An arginine on a β-strand marks this site on the bacterial enzyme 3-oxoacyl-acyl-carrier-protein reductase. The starting 66-residue minibinder met it with backbone hydrogen bonds, paired a strand with the target's strand, and laid its first helix across a neighbouring hydrophobic surface. All structures here were generated by a model, and all effects on binding were predicted from them, not measured.

Target sequence: MDLKLDERVALVTGSSKGIGEGVARVLAREGAIVIVHGRNKIKTEEVAHDIVAQGGRAHVVIGDLTDDDQVQRLVDDAQAFVKPVEIVINNAGGSGATEDWTTTRPETWAAGYDRNVLAAVRITSRLLPAMREAKWGRIVNISSLAAMMPPFKRPDYAAAKAAMIAMRHLWRRLSLWMVLQ

Starting binder: DEARLELFAEAVAEAIAANEEEPVVQIEADLETIRFYIYVGSGEYLLRASYDEDGETVESTLERIA

Here is the predicted structure of the unmutated complex.
Amino acid sequence: MDLKLDERVALVTGSSKGIGEGVARVLAREGAIVIVHGRNKIKTEEVAHDIVAQGGRAHVVIGDLTDDDQVQRLVDDAQAFVKPVEIVINNAGGSGATEDWTTTRPETWAAGYDRNVLAAVRITSRLLPAMREAKWGRIVNISSLAAMMPPFKRPDYAAAKAAMIAMRHLWRRLSLWMVLQ
Amino acid sequence: DEARLELFAEAVAEAIAANEEEPVVQIEADLETIRFYIYVGSGEYLLRASYDEDGETVESTLERIA
């Protein structure tokens, strides 16, 4: 495949394993400079090292996306390696153990929203100004939870799905999307 | 399924590379259905893609939905 992504700088959140690792490897194979992200330094560096061993270009940032100060620092690092980030893959997140209606406490719902929705907001809001200045950018939200899995018996899951839909429409209609038009 | 994950990752890369004439593009990629919601200009579009076992695109449609 030849997608002409040479020299594009891409940040892939949650790319020390799984789907995020796969996306980082493909983007690097297509010529992008990838910034691999995770919370575990050793695993994250292993992915980056393997990308480089296969002829790609990679850098590493470490941080918890639910912590605003850590996000600030990792974004500053990400934008300093080569040039500002042009592609962001919002993949970090996860369901955790929130699937039991009878044991799902409000703080569990809030934590799920934080790591799946607000994590993407913290990252993207900091990267967007450079994309606007360069008049080029790609924001990808990977939604493994976006399975509209019924059962209506999973209220925290349904609420997360609704929030992602609302965030998508809000960004489209308010400052981010309307300003870019 | 590793083959499915590879196909998904390649489809993400293709979606990123598409729409060259739009300055900033927002994409929502659904791993489980392999559907991409692409937000450009004043419109909202749904790209649906199906892949066979060899990873070749069998069918794709682009539809304005808002």

The arginine is target R138. Each design was built on the template, the best binder up to that point, and compared with it. Replacements always refer to the binder.

## Design 1: P23I/E44D

P23I/E44D was disfavored by the calculation. Binder P23, in the loop before the first strand, had made backbone hydrogen bonds to target G137 and R138, while binder E44 only grazed the target. The variant could not be placed reliably. Proline may have held the loop in shape, although the two replacements were not separated.

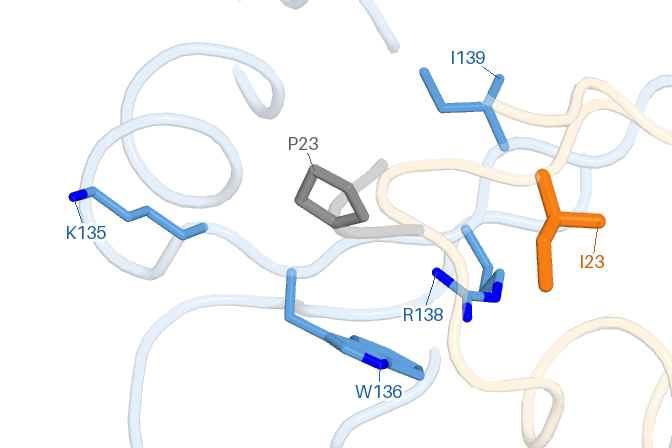
P23I, laid onto the template's pose near target K135, W136, R138 and I139, with the old side chain gray, the new one orange and the target blue. Each close-up shows one of several predicted models, with close polar atoms joined by dashes; the description keeps to bonds found in a majority of the models.

## Design 2: E14Y/V25P

E14Y/V25P was predicted to stabilize the complex greatly. On the binder's helix, Y14 packed against target M1 and L3 as glutamate had, and an aromatic ring plausibly suits those nonpolar partners better. Proline has no backbone NH, and binder position 25 lost its hydrogen bond to target G137, but it kept the one to I139 and still rested on R138. A stiffer entry to the strand may have compensated. Both replacements entered the template.

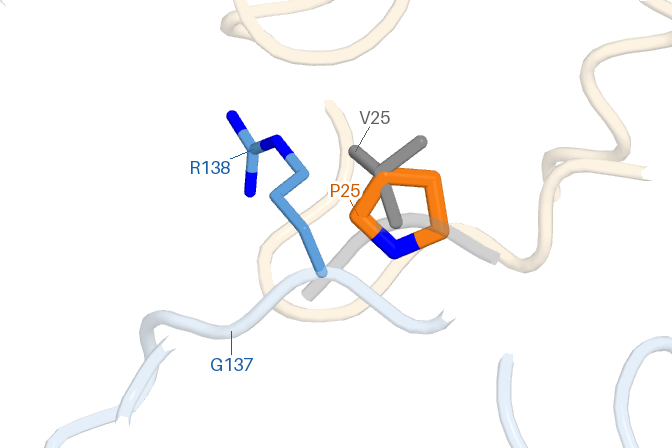
V25P beside target G137 and R138.

## Design 3: Y14V/L31M

The calculation strongly disfavored Y14V/L31M. Binder Y14 had covered target M1 and L3, and binder L31, just past the strand, had packed on target I19 and bonded to the backbone of S143. No dependable pose emerged. Valine offers less surface than tyrosine and methionine is more flexible than leucine, so either could have contributed.

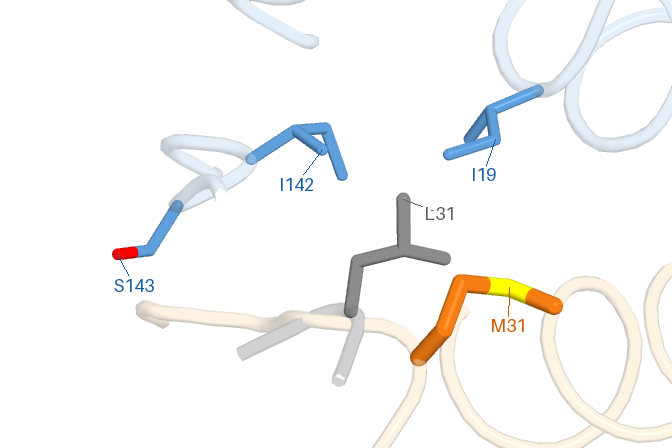
L31M near target I19, I142 and S143.

## Design 4: V24E/D30N

V24E/D30N was predicted to destabilize the complex severely. Binder V24 had sat against target M131, G137 and I139, and binder D30 against target S144. The variant's placement was uncertain, but a carboxylate would probably be costly in valine's largely nonpolar surroundings.

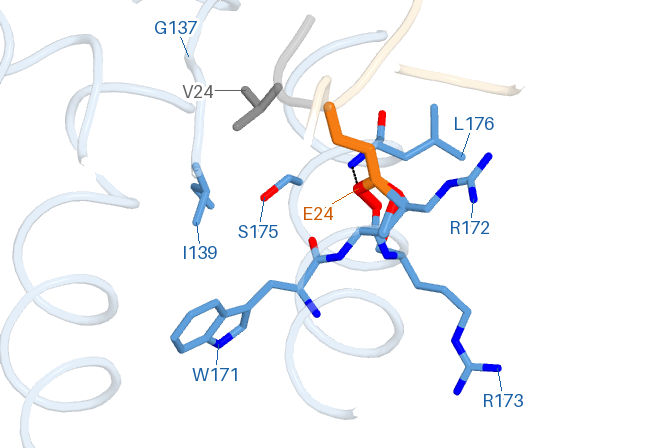
V24E with target G137, I139, W171, R172 and S175.

## Design 5: V24I/Q26I

V24I/Q26I was favored by the calculation. One carbon longer than valine, binder I24 kept the earlier contacts and also reached target L128 and R132. On the binder's strand, Q26 had packed on target R168 and W171, whereas I26 met I139, R168 and R172. Isoleucine suits strands and can pack against the hydrocarbon stems of arginines, so better nonpolar filling is a likely explanation. Binder E28 also gained a hydrogen bond to target N141. The pair was carried forward.

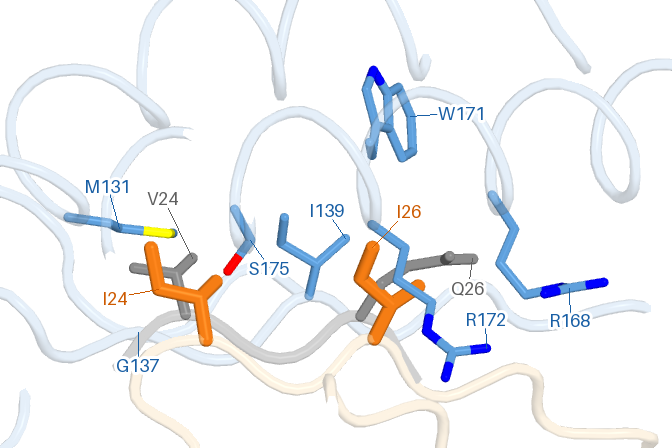
V24I/Q26I among target M131, I139, R168, W171 and R172.

## Design 6: P25A/E32R

A large destabilization was predicted for P25A/E32R. Binder A25 recovered the backbone hydrogen bond to target G137, and R32 packed on target L145, where glutamate had merely brushed A146. However, binder E20 lost a salt bridge to target R138, and binder I24 left target I139. The loop may have shifted without its proline, and the extra hydrogen bond did not rescue the design.

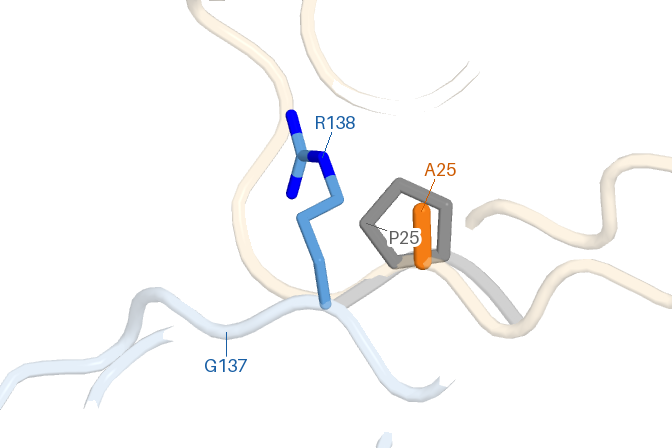
P25A next to target G137 and R138.

## Design 7: D30N/E32R

D30N/E32R was heavily disfavored. Binder D30 and E32, at the far end of the strand, had only skimmed target S143 and A146, yet the variant had no credible pose. Such light contacts do not explain the result, though the pair did make this stretch considerably more positive.

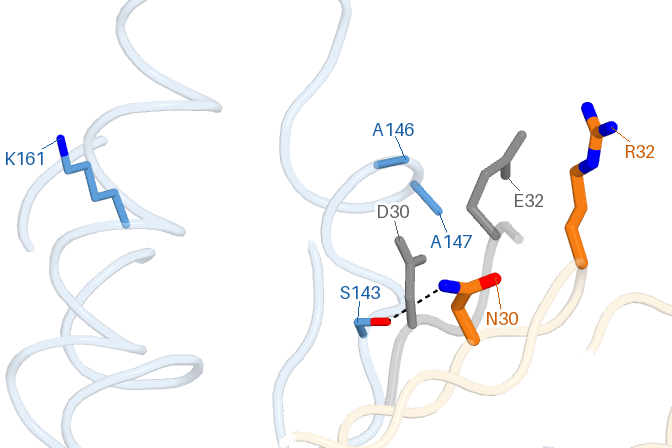
D30N/E32R near target S143, A146, A147 and K161.

## Design 8: P23W/P25E

With P23W/P25E, the complex was predicted to be far less stable. The two binder prolines had packed on target K135 and R138 and made backbone bonds to G137, R138 and I139. The variant could not be positioned with confidence. Removing both rings probably loosened the segment that lines up the strand.

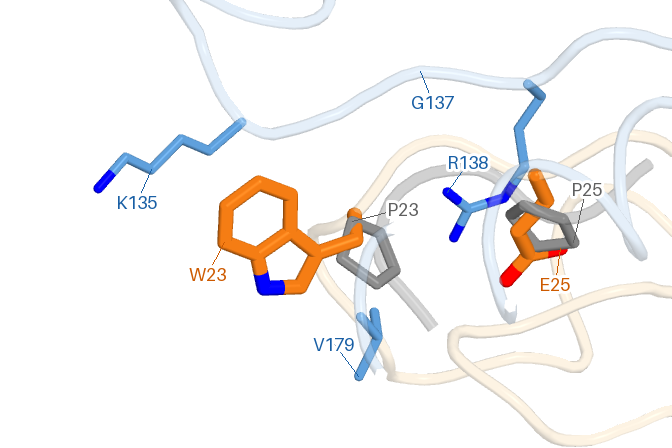
P23W/P25E alongside target K135, G137, R138 and V179.

## Design 9: F8L/E20R

The calculation came out strongly against F8L/E20R. On the binder's helix, F8 had spanned target I19 and I142, but the smaller leucine reached only I19. Binder R20 lost glutamate's salt bridge to target R138 and found no lasting partner. Hydrogen bonds to target N141 and S143 also disappeared. Poorer packing and a like charge near R138 are both plausible causes.

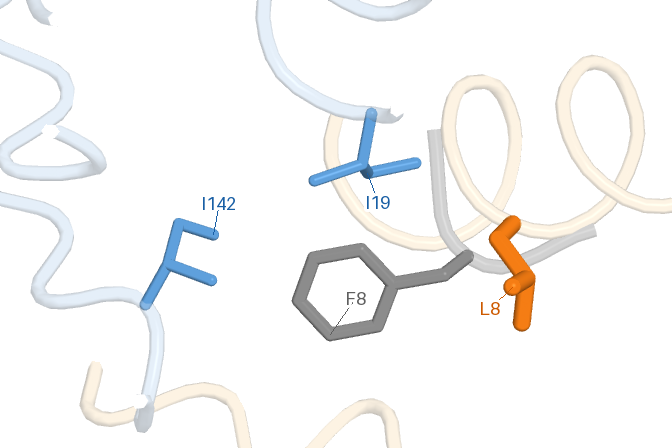
F8L with target I19 and I142.

## Design 10: L5R/P25A

L5R/P25A was predicted to destabilize the complex markedly. Binder R5 kept leucine's contact with target I19 and added G18, but brought a charge to a nonpolar patch. As in design 6, binder A25 regained the bond to target G137 while the salt bridge to R138 vanished. The repeat points to a role for proline, although P25A was never tried alone.

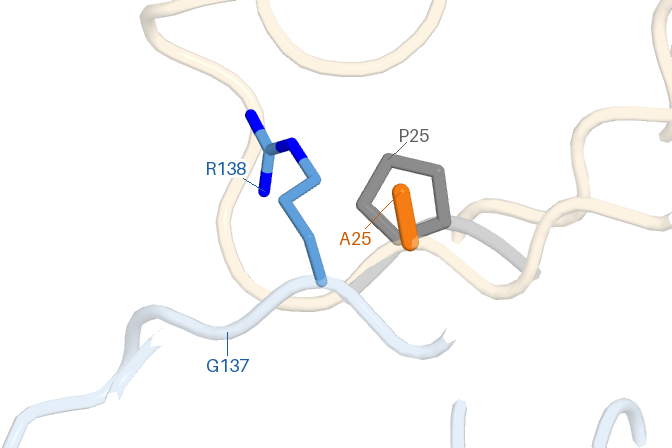
P25A against target G137 and R138.

## Design 11: I24E/G43D

I24E/G43D was disfavored by a wide margin. Binder I24 had nestled among target L128, M131, R132, G137 and I139, while binder G43 hardly met target R172. As with the earlier glutamate at position 24, no reliable pose was found, consistent with a preference for hydrocarbon there.

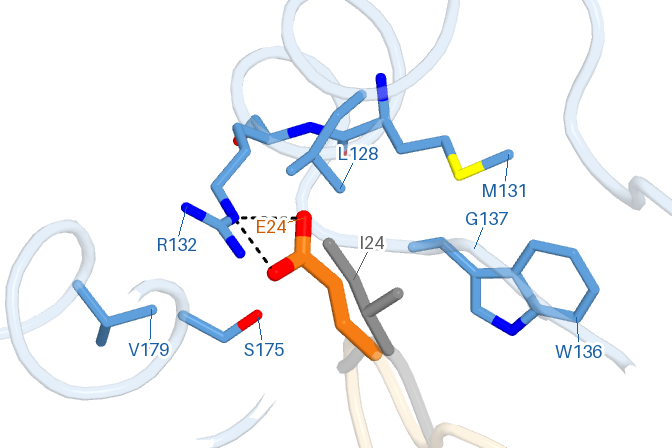
I24E amid target L128, M131, R132, W136 and G137.

## Design 12: E20M/V40I

The calculation predicted a much less stable complex for E20M/V40I. Binder M20 gave up the salt bridge to target R138 without a steady contact in exchange. On the binder's second strand, I40 lost valine's faint touch on target R172. The unreplaced polar interaction seems the likelier cost.

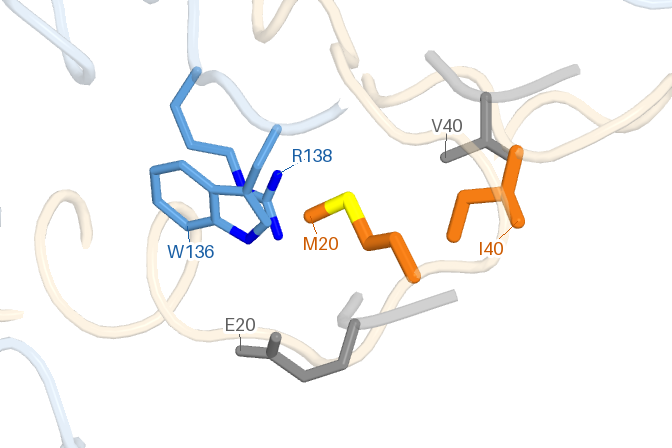
E20M/V40I, with target W136 and R138.

## Design 13: D30E/G43E

D30E/G43E was strongly disfavored. Binder D30 and G43 had lain at the fringes of target S143 and R172, and the variant's pose was unresolved. The contacts offer no clear reason, and keeping the negative charge at position 30 was not enough for this pair.

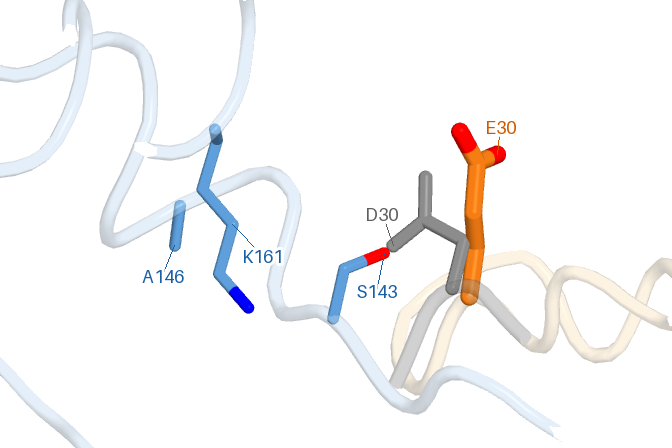
D30E near target S143, A146 and K161.

## Design 14: E22F/P23I

For E22F/P23I, the prediction was a steep loss of stability. Binder E22 had only grazed target R138, while P23 had packed on target K135 and bonded to G137 and R138. Like the other designs lacking P23, this one could not be placed confidently, again suggesting that proline shapes the loop.

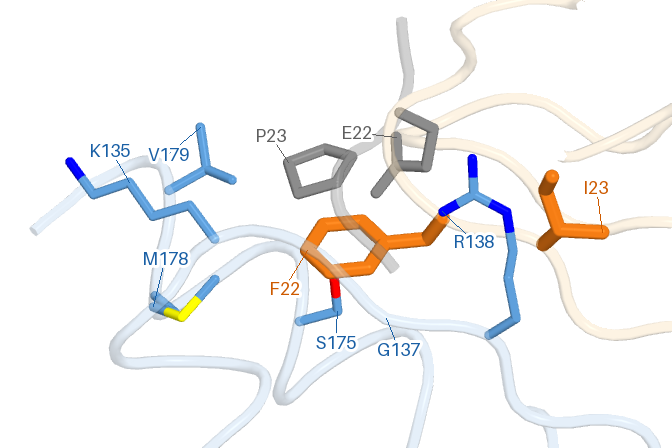
E22F/P23I, laid onto the template's pose beside target K135, G137, R138 and V179.

## Design 15: N19L/E20Q

The calculation favored N19L/E20Q. Binder L19 kept the hydrogen bond to target R138, which uses the binder's backbone and so does not need asparagine. Binder Q20 traded the salt bridge for a hydrogen bond to the backbone of target L3 and packing on K4. Unlike arginine and methionine there, glutamine found new partners, which may explain why the bridge was dispensable. Binder E22 and I24 also gained backbone hydrogen bonds to target R138 and S175, respectively. Both replacements joined the template.

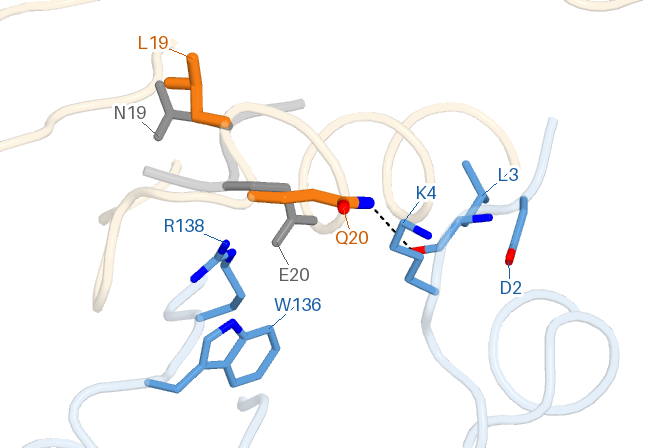
N19L/E20Q with target D2, L3, K4, W136 and R138.

## Design 16: A17G/E22I

A17G/E22I was predicted to destabilize the complex substantially. Binder A17 had packed on target L3, but glycine scarcely reached L3 or L5, and neighbouring binder I16 lost target L27. Binder I22 preserved the backbone bond to target R138. Glycine removes a methyl group and tends to weaken helices, making it the more obvious suspect.

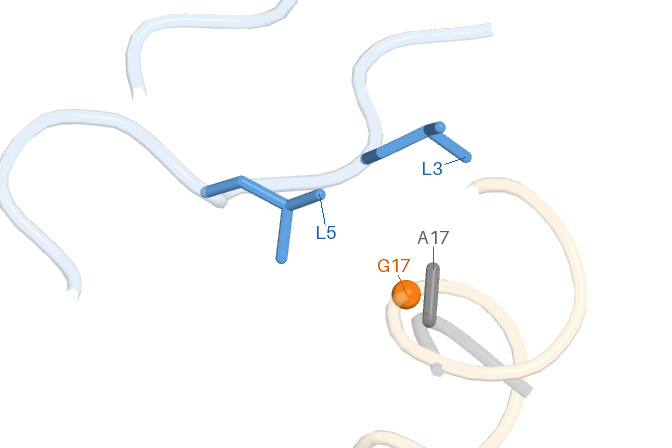
A17G beside target L3 and L5.

## Design 17: I24Q/D30S

I24Q/D30S was sharply disfavored by the calculation. In this template, binder I24 packed on target M131, W136, G137 and V179, and binder D30 lay on target S144 and L145, hydrogen bonding to the latter's backbone. No trustworthy pose resulted. Even an uncharged polar group may fit poorly at position 24, and serine may be too short to stand in for D30.

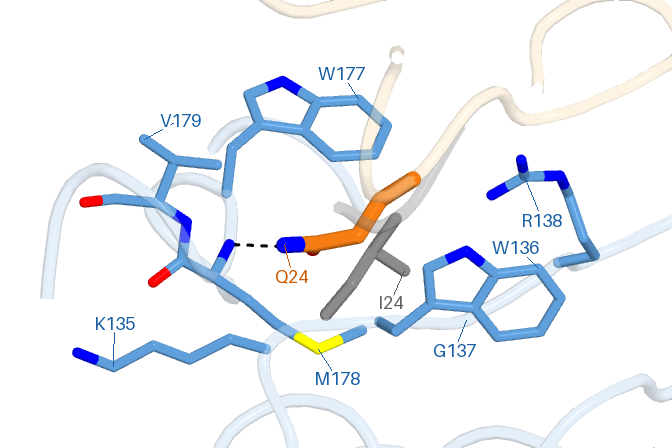
I24Q near target K135, W136, G137, R138 and V179.

## What the target wants

Design 15 was the best overall, carrying E14Y/N19L/E20Q/V24I/V25P/Q26I. It had a confidently modelled interface and was predicted to form a far more stable complex than the starting binder.

Final binder: DEARLELFAEAVAYAIAALQEEPIPIIEADLETIRFYIYVGSGEYLLRASYDEDGETVESTLERIA

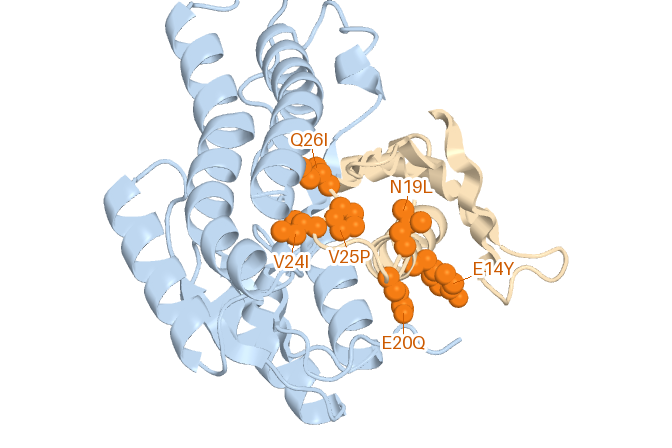
The final complex, with the target pale blue, the binder pale orange and the side chains that differ from the start as orange spheres.

Because replacements came in pairs, preferences at single positions remain inferences. The predictions favor a binder that pairs its backbone with target G137, I139, N141 and S143 through positions 23, 25, 27 and 29 to 31, and offers backbone hydrogen bonds to target R138 from positions 16, 19, 22 and 23. They favor prolines at binder positions 23 and 25, with isoleucines at 24 and 26 covering target M131, V179, I139 and W171.

On the binder's helix, they favor a nonpolar face: L5 and F8 on target I19, Y14 on target M1, I16 on target L27 and V140, and A17 on target L3. Polar side chains fit at the margins, with binder E10 at target R29, Q20 at target L3, E28 at target N141 and D30 at target L145.

The predictions argue against polar or charged groups at binder position 24, losing either proline, shrinking the helix's packing residues, replacing D30, or leaving position 20 without a partner.